Substitutions in an antibody Fv directed at a putative MarR family regulator

The starting design is an antibody Fv modelled against a largely helical surface of its target, a putative MarR family transcriptional regulator from Bifidobacterium. Every structure and binding outcome described here comes from prediction, not measurement.

Target sequence: MDVKEVIDRSYDVWFGMNHFYEEWAKSHGMTDNTLMIFYVISSIGPDVTPRMIIDKLHLPKQTVTSTLNVMEGKGYITRETSPHSGREKVIRLTDYGQGISDSVLAQLYEMESGAYSQLSPEERDEFTRINQKLLDLLHLD

Starting design: VH: QITLKESGPTLVKPTQTLTLTCTVSGFSLTLYAVHWIRQPPGKALEWLGVIFHSGRTYYNAAFMSRLTITKDNSKNQVVLTMNNMDPVDTATYYCARALGFIPAFEYWGQGTLVTVSS VL: DIQMTQSPSSLSASVGDRVTITCKASQDISNDLAWYQQKPGKAPKLLIYDASTRHTGVPDRFSGSGYGTDFTFTISSLQPEDIATYFCQQAHYGPFTFGQGTKLEIK

Here is the predicted structure of the unmutated complex.
């Protein structure tokens, strides 16, 4: 497969993946941004700051801020000043927000596991390795 | 076929503890939350609380001092316990499952009327 | 808590009539509103969620609209089987609260 064909097919897959996750989140009553913020808090919490979310997701600051405002309005999170520094507010899940987060991330994992488990161990290893290699190559400029 | 069914006593004396069981079928308590909602005769529905798949709970503040929701995943059962019952707690009690993570209730049990009187 | 106020409390109409019920939230709930039908002795049935989205299997004579604090539920052509109590519920912020209901009777 030549380079042009690989690039063209990679765009088609990328558009299809983005659309799938947007629709999946929508069918579960949230935006994909809300879903990804739950994922980041679960991955790198506790005591996640808005800056850490921006850096992990590579989203515009305004997008993260507006999504956090919606999440706070729904009672999913609170913003608290760290007792140690007082400089930057941390994002904490409420009891309700933790319940939502745990449940939606469990369903996301179930859906993704159903797909990934149909790949061979070798295919999963190559998928991860090739994607990381391409990301590294794109950064060499 | 998703179903929920409430069971337990229909008559409780004032100050006693109510225990209701919701038996679910067609879905797993390891993946889905269950809510409890009640309806006093001729009055609006009142949301009581939820137990999530993880066992985490979230209660209506008006009831949280006397309300406990627990579950047994292997028995497909969710249990409501409400202490210090009063005649104003007379209501039909429902368990329900929400539409995904939208707290709009798609599946309801048939409900059980609990009367609190001497 | 978010208060949900319905109007009217009861309504009498003829088969084929257009019926309108309103629901007002005490604060902005975006489109996080559901409508239910409840027949005597039965559990509620979800009709509308997200203010305007019909739940699966709900006839298209049932519709909803609104955003923010003011919401409307409409039955475009009343049928005999539509005798019930109808109520709204906010799905925005816990505790999730319900309107007092509108009892619909057919003349």
């Amino acid at each position: 497969m030549d380079v042009k064909e690989v690039i063209d097919r990679s765009y088609d897959v990328w558009f299809g993946m983005n659309h799938f996750y947007e629709e999946w989140a929508k069918s579960h009553g949230m935006t994909d941004n809300t879903l990804m913020i739950f994922y980041v808090i679960s991955s790198i919490g506790p005591d996640v700051t808005p800056r850490m979310i921006i850096d992990k997701l590579h989203l515009p600051k305004q997008t993260v801020t507006s999504t956090l405002n919606v999440m706070e309005g729904k009672g999913y999170i609170t913003r608290e000043t760290s007792p140690h520094s007082g400089r930057e507010k941390v994002i904490r899940l409420t009891d309700y927000g933790q319940g939502i987060s745990d449940s939606v991330l469990a369903q996301l994992y179930e859906m993704e596991s159903g797909a990934y488990s149909q790949l061979s161990p070798e295919e999963r290893d190559e998928f991860t390795r090739i994607n990381q290699k391409l990301l590294d190559l794109l950064h060499l400029d | 076929q998703i179903t929920l069914k409430e069971s337990g006593p229909t008559l409780v004396k004032p100050t006693q503890t109510l225990t209701l069981t919701c038996t679910v079928s067609g879905f797993s308590l390891t993946l889905y939350a269950v809510h409890w909602i009640r309806q006093p005769p001729g009055k609006a529905l009142e949301w009581l609380g939820v137990i999530f798949h993880s066992g985490r709970t979230y209660y209506n503040a008006a009831f949280m001092s006397r309300l406990t929701i627990t579950k047994d995943n292997s028995k497909n059962q969710v249990v409501l316990t409400m202490n210090n019952m009063d005649p104003v707690d007379t209501a039909t009690y429902y368990c329900a499952r929400a539409l995904g993570f939208i707290p709009a209730f798609e599946y309801w049990g048939q409900g059980t009327l609990v009367t609190v009187s001497s | 808590d978010i208060q949900m106020t319905q109007s009217p409390s009861s309504l009498s109409a003829s088969v084929g009539d257009r019926v309108t019920i309103t629901c007002k939230a005490s604060q902005d709930i975006s489109n996080d509103l559901a409508w239910y039908q409840q027949k005597p002795g039965k559990a509620p049935k979800l009709l509308i969620y997200d203010a305007s989205t019909r739940h699966t299997g709900v006839p298209d004579r049932f519709s909803g609209s609104g955003y923010g604090t003011d919401f409307t539920f409409t039955i475009s052509s009343l049928q005999p089987e539509d005798i019930a109590t109808y109520f709204c519920q906010q799905a925005h912020y816990g505790p999730f609260t319900f309107g007092q209901g509108t009892k619909l009777e057919i003349k």

Residues are numbered sequentially along each chain, not by an antibody scheme. In CDR-H3, heavy-chain Phe101 lies against target His28, Ile100, Ser103, Val104 and Gln107. CDR-H2 follows the helix from target Asp95 to Ala106, while the light chain meets target Lys74, Gly75 and Tyr96. This Fv is the first working design.

Design 1. Relative to the working design, light-chain p.Asp32Gln makes the predicted interaction with the target much weaker. The CDR-L1 aspartate forms a salt bridge with target Lys74, whereas the glutamine variant cannot be placed reliably. Glutamine can form hydrogen bonds but is neutral, which suggests that the charge matters.

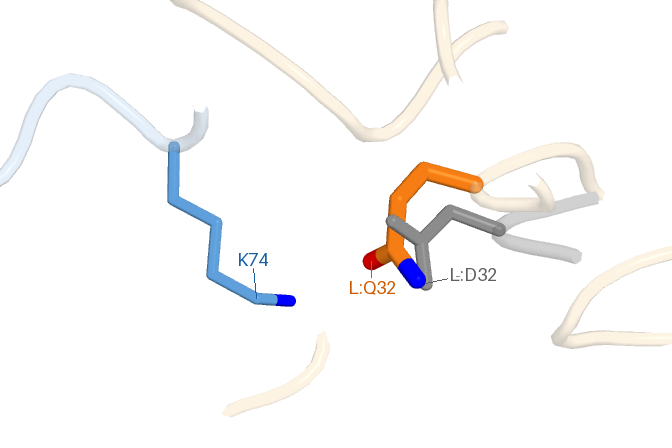
Light-chain p.Asp32Gln beside target Lys74, with the old side chain in gray, the new one in orange and the target in blue. Dashes in these pictures mark polar contacts in a single prediction; the text goes by what most predictions agree on, which may be fewer bonds.

Design 2. For predicted binding, heavy-chain p.Tyr58Phe is beneficial. Both rings rest against target Tyr96, so the contacts do not explain the gain. Removing the hydroxyl may lower the cost of burying this CDR-H2 side chain. The change enters the working design.

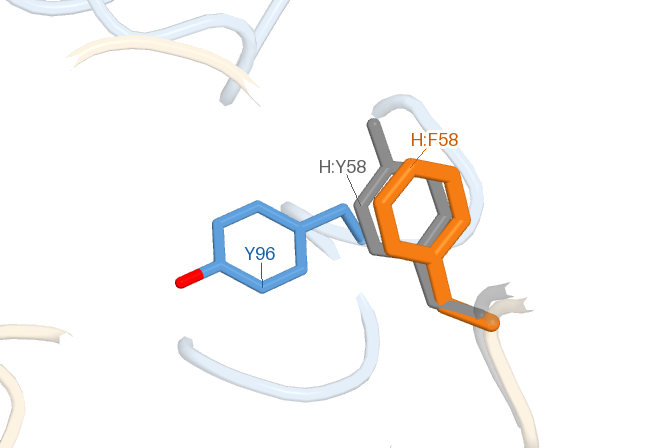
Heavy-chain p.Tyr58Phe beside target Tyr96.

Design 3. If heavy-chain p.Phe58Thr/light-chain p.Asp32Trp is applied, the working design is expected to remain by far the better binder. Threonine removes the ring adjoining target Tyr96, and tryptophan puts neutral bulk where a carboxylate pairs with target Lys74. No dependable binding mode emerges, and either change could be responsible.

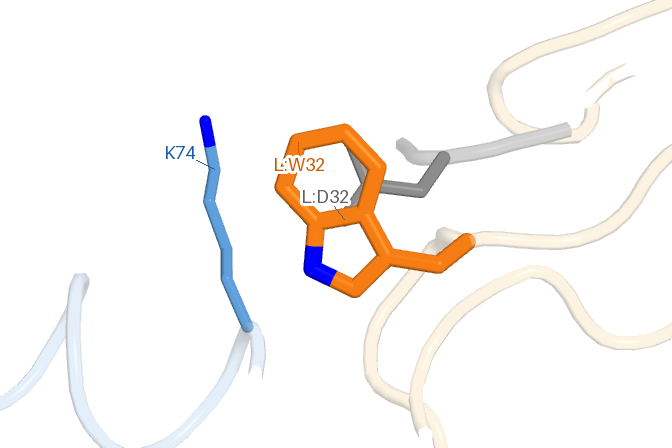
Light-chain p.Asp32Trp beside target Lys74.

Design 4. With heavy-chain p.Arg56Tyr/light-chain p.Asp32Gln, the Fv is predicted to bind much less readily. The CDR-H2 arginine pairs with target Asp95 and lies along target Gln98, so these changes remove the charged partners of both target Asp95 and Lys74. The new contacts are uncertain. Because the glutamine alone is very damaging in design 1, the tyrosine's effect cannot be judged.

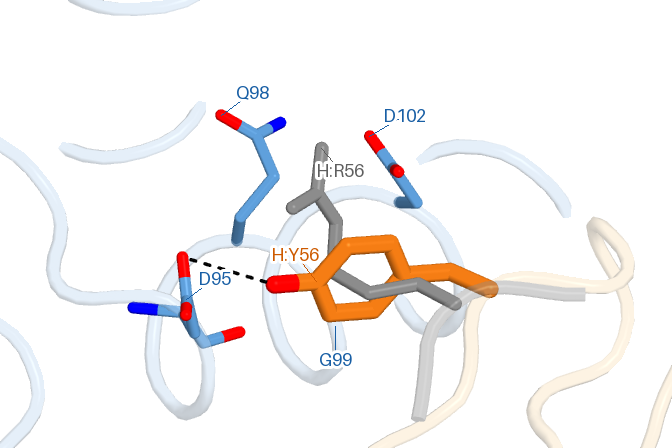
Heavy-chain p.Arg56Tyr with target Asp95, Gln98, Gly99 and Asp102.

Design 5. Compared with the working design, heavy-chain p.Phe101Trp greatly weakens the modelled interaction. In the working design, the phenylalanine nestles among target His28, Met30, Ile100, Ser103, Val104 and Gln107, and its backbone hydrogen-bonds to that of target His28. The variant has no well-defined placement, perhaps because the indole is too large for this partly hydrophobic pocket.

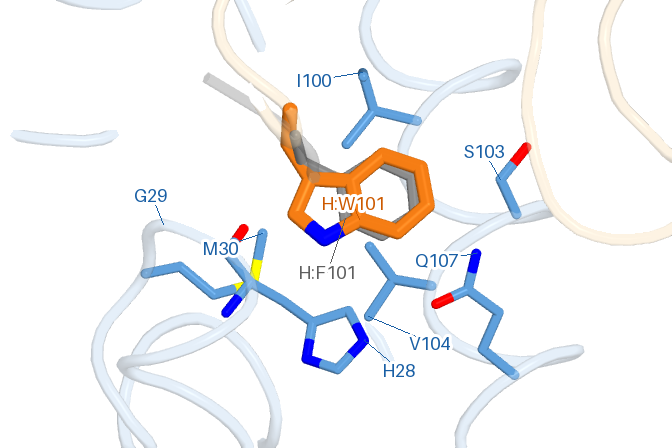
Heavy-chain p.Phe101Trp among target His28, Met30, Ile100, Ser103, Val104 and Gln107.

Design 6. For computed binding, heavy-chain p.Phe101Arg is severely detrimental. A flexible, charged side chain replaces the ring that meets target Met30, Ile100 and Val104. Burying a charge among these nonpolar residues is probably costly, although the variant's own geometry is unreliable.

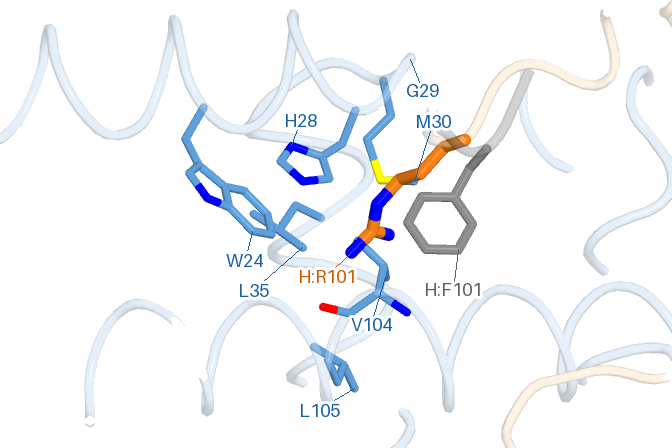
Heavy-chain p.Phe101Arg, laid onto the earlier design's pose, near target Trp24, His28, Met30, Leu35, Val104 and Leu105.

Design 7. If heavy-chain p.Phe58Tyr/p.Phe101Gly is introduced, the working design stays far ahead in predicted binding. The first change reverses design 2, and the second leaves no side chain to fill the pocket around target Ile100 and Val104. No convincing complex results. The emptied pocket plausibly dominates, but the glycine is not tested alone.

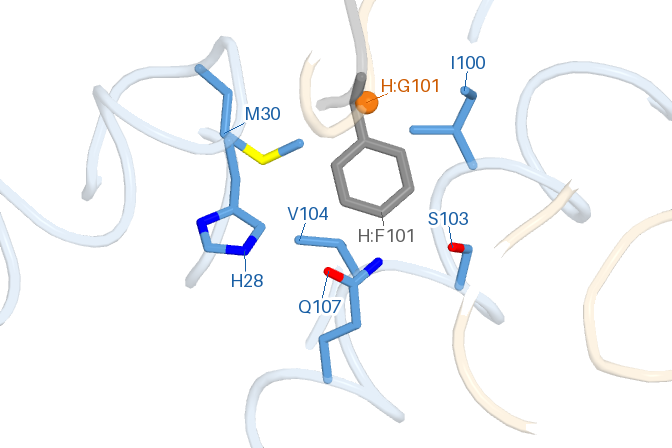
Heavy-chain p.Phe101Gly among target His28, Met30, Ile100, Ser103, Val104 and Gln107.

Design 8. Carrying heavy-chain p.Gly100Val, the Fv is expected to bind far less readily. The glycine only grazes target His28 and the variant's contacts are undetermined, so direct packing explains little. A branched side chain may crowd the target or distort the CDR-H3 backbone that presents heavy-chain Phe101.

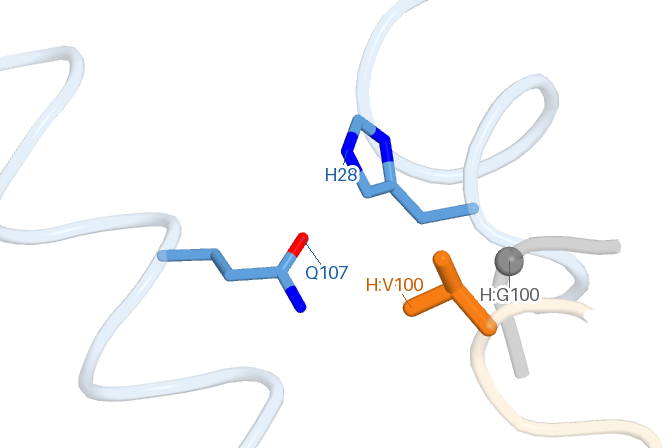
Heavy-chain p.Gly100Val near target His28 and Gln107.

Design 9. Relative to the working design, light-chain p.Phe96Pro makes the computed interaction much weaker. This CDR-L3 ring joins heavy-chain Phe52 and Phe58 around target Tyr96, and with proline the Fv has no trustworthy position. The cause may be lost aromatic packing, a constrained loop backbone, or both.

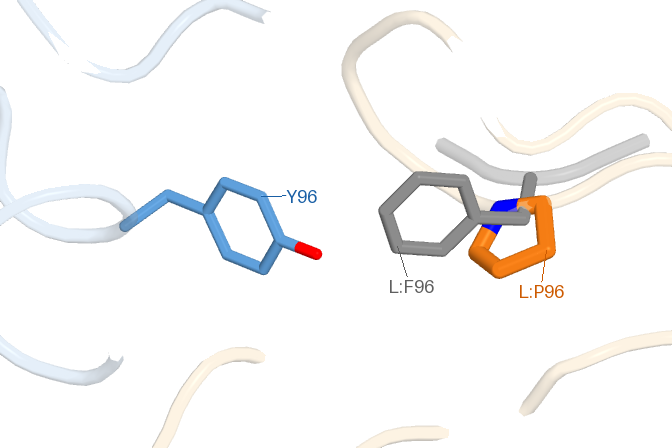
Light-chain p.Phe96Pro beside target Tyr96.

Design 10. For predicted binding, light-chain p.His92Leu/p.Gly94Pro is highly beneficial. Leucine trades the histidine's hydrogen bond to the backbone of target Gly73 for packing against target Gly73 and Lys74. Proline reaches target Tyr96, whereas the glycine has no consistent contact. Elsewhere, heavy-chain Phe58 now touches target Asp95, heavy-chain Arg56 loses its salt bridge to that residue, and light-chain Tyr93 no longer meets target Gly75. Added nonpolar contact and a stiffer CDR-L3 may outweigh these losses, though neither change can be credited separately. Both are carried forward.

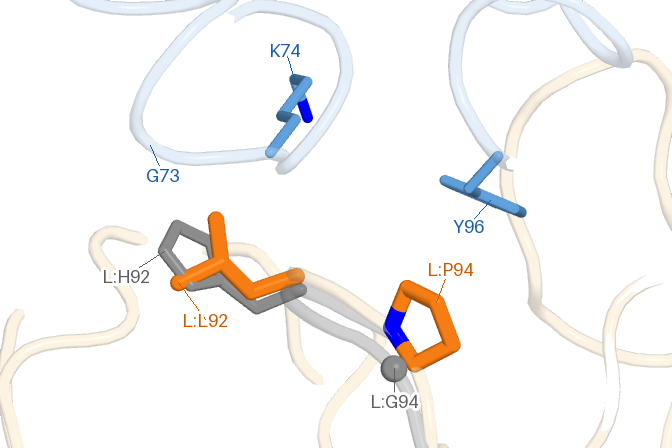
Light-chain p.His92Leu/p.Gly94Pro with target Gly73, Lys74 and Tyr96.

Design 11. If heavy-chain p.Arg56Tyr/light-chain p.Phe96Tyr is applied, the updated working design is predicted to remain much the better binder. The arginine at this stage contacts only target Gln98, so a broken salt bridge is not the explanation. The variant cannot be positioned with confidence. Its new ring may fit poorly near target Gln98, or its added light-chain hydroxyl may disturb the packing around target Tyr96.

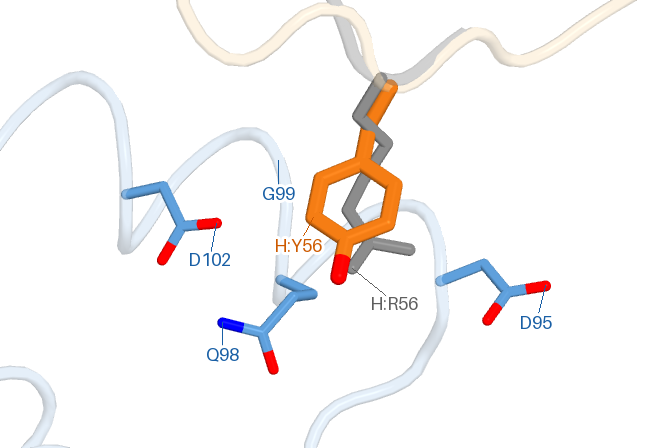
Heavy-chain p.Arg56Tyr near target Asp95, Gln98, Gly99 and Asp102.

Design 12. With heavy-chain p.Phe52Val, the modelled Fv binds far less readily. The phenylalanine spans target Tyr96, Gly99 and Ile100, where the glycine leaves room for a ring to lie close to the helix. Valine is probably too short to cover this patch, and no clear bound arrangement is found.

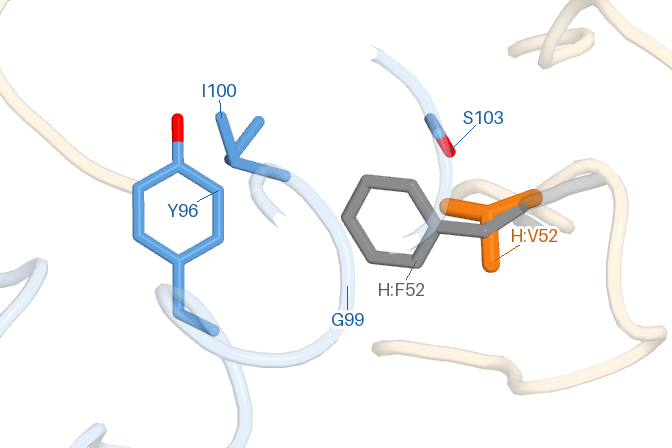
Heavy-chain p.Phe52Val with target Tyr96, Gly99, Ile100 and Ser103.

Design 13. Against the working design, heavy-chain p.Phe58Trp/p.Phe101Tyr sharply weakens the predicted interaction. The first change enlarges the ring beside target Asp95 and Tyr96, and the second brings a hydroxyl to the pocket lined by target Met30, Ile100 and Val104. Crowding or a buried polar group could be the cause, but the changes are not separated and the new contacts are unresolved.

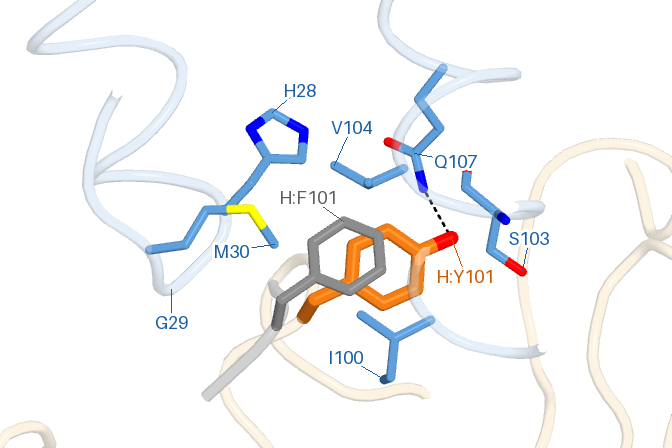
Heavy-chain p.Phe101Tyr among target His28, Met30, Ile100, Ser103, Val104 and Gln107.

Design 14. For computed binding, heavy-chain p.His53Val/p.Pro103Met is beneficial. Valine stays against target Asp102 and Ser103, giving up the histidine's hydrogen bond to target Ser103 and its contact with target Ala106. Methionine brushes target Tyr96 and Ile100, whereas the proline makes no lasting contact. Nearby, heavy-chain Ser54 now touches and hydrogen-bonds to target Asp102, and heavy-chain Arg56 regains its salt bridge with target Asp95. The gain may reflect a reseating of CDR-H2, but it cannot be assigned to either change. Both are retained.

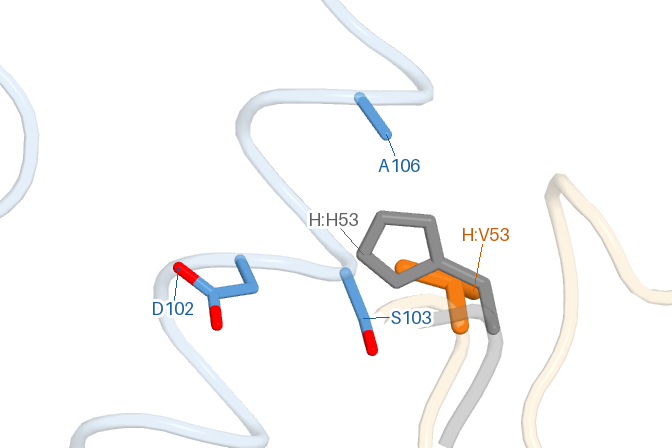
Heavy-chain p.His53Val with target Asp102, Ser103 and Ala106.

Design 14 is the best overall, combining heavy-chain p.His53Val/p.Tyr58Phe/p.Pro103Met with light-chain p.His92Leu/p.Gly94Pro. Its interface is modelled with confidence, and it is predicted to bind far better than the starting design.

Final design: VH: QITLKESGPTLVKPTQTLTLTCTVSGFSLTLYAVHWIRQPPGKALEWLGVIFVSGRTFYNAAFMSRLTITKDNSKNQVVLTMNNMDPVDTATYYCARALGFIMAFEYWGQGTLVTVSS VL: DIQMTQSPSSLSASVGDRVTITCKASQDISNDLAWYQQKPGKAPKLLIYDASTRHTGVPDRFSGSGYGTDFTFTISSLQPEDIATYFCQQALYPPFTFGQGTKLEIK

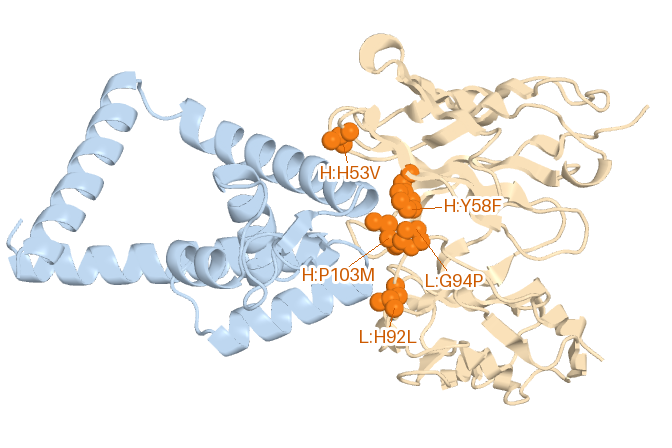
The final complex, with the target in pale blue, the Fv in pale orange and the side chains that differ from the start as orange spheres.

The predictions favor an aromatic core against this target. Heavy-chain Phe101 fills the pocket by target Met30, Ile100 and Val104, with glycine preferred over valine just before it. Heavy-chain Phe52 covers target Gly99 and, with heavy-chain Phe58 and light-chain Phe96, surrounds target Tyr96. Light-chain Leu92 and Pro94 are favored as a pair, as are heavy-chain Val53 and Met103.

Among polar contacts, the predictions most clearly favor a negative charge at light-chain position 32, opposite target Lys74. Heavy-chain Ser54 and Arg56 complement target Asp102 and Asp95, although their individual value is untested. The predictions argue against neutralizing light-chain Asp32, removing the core rings, or placing a bulkier or charged side chain at heavy-chain position 101.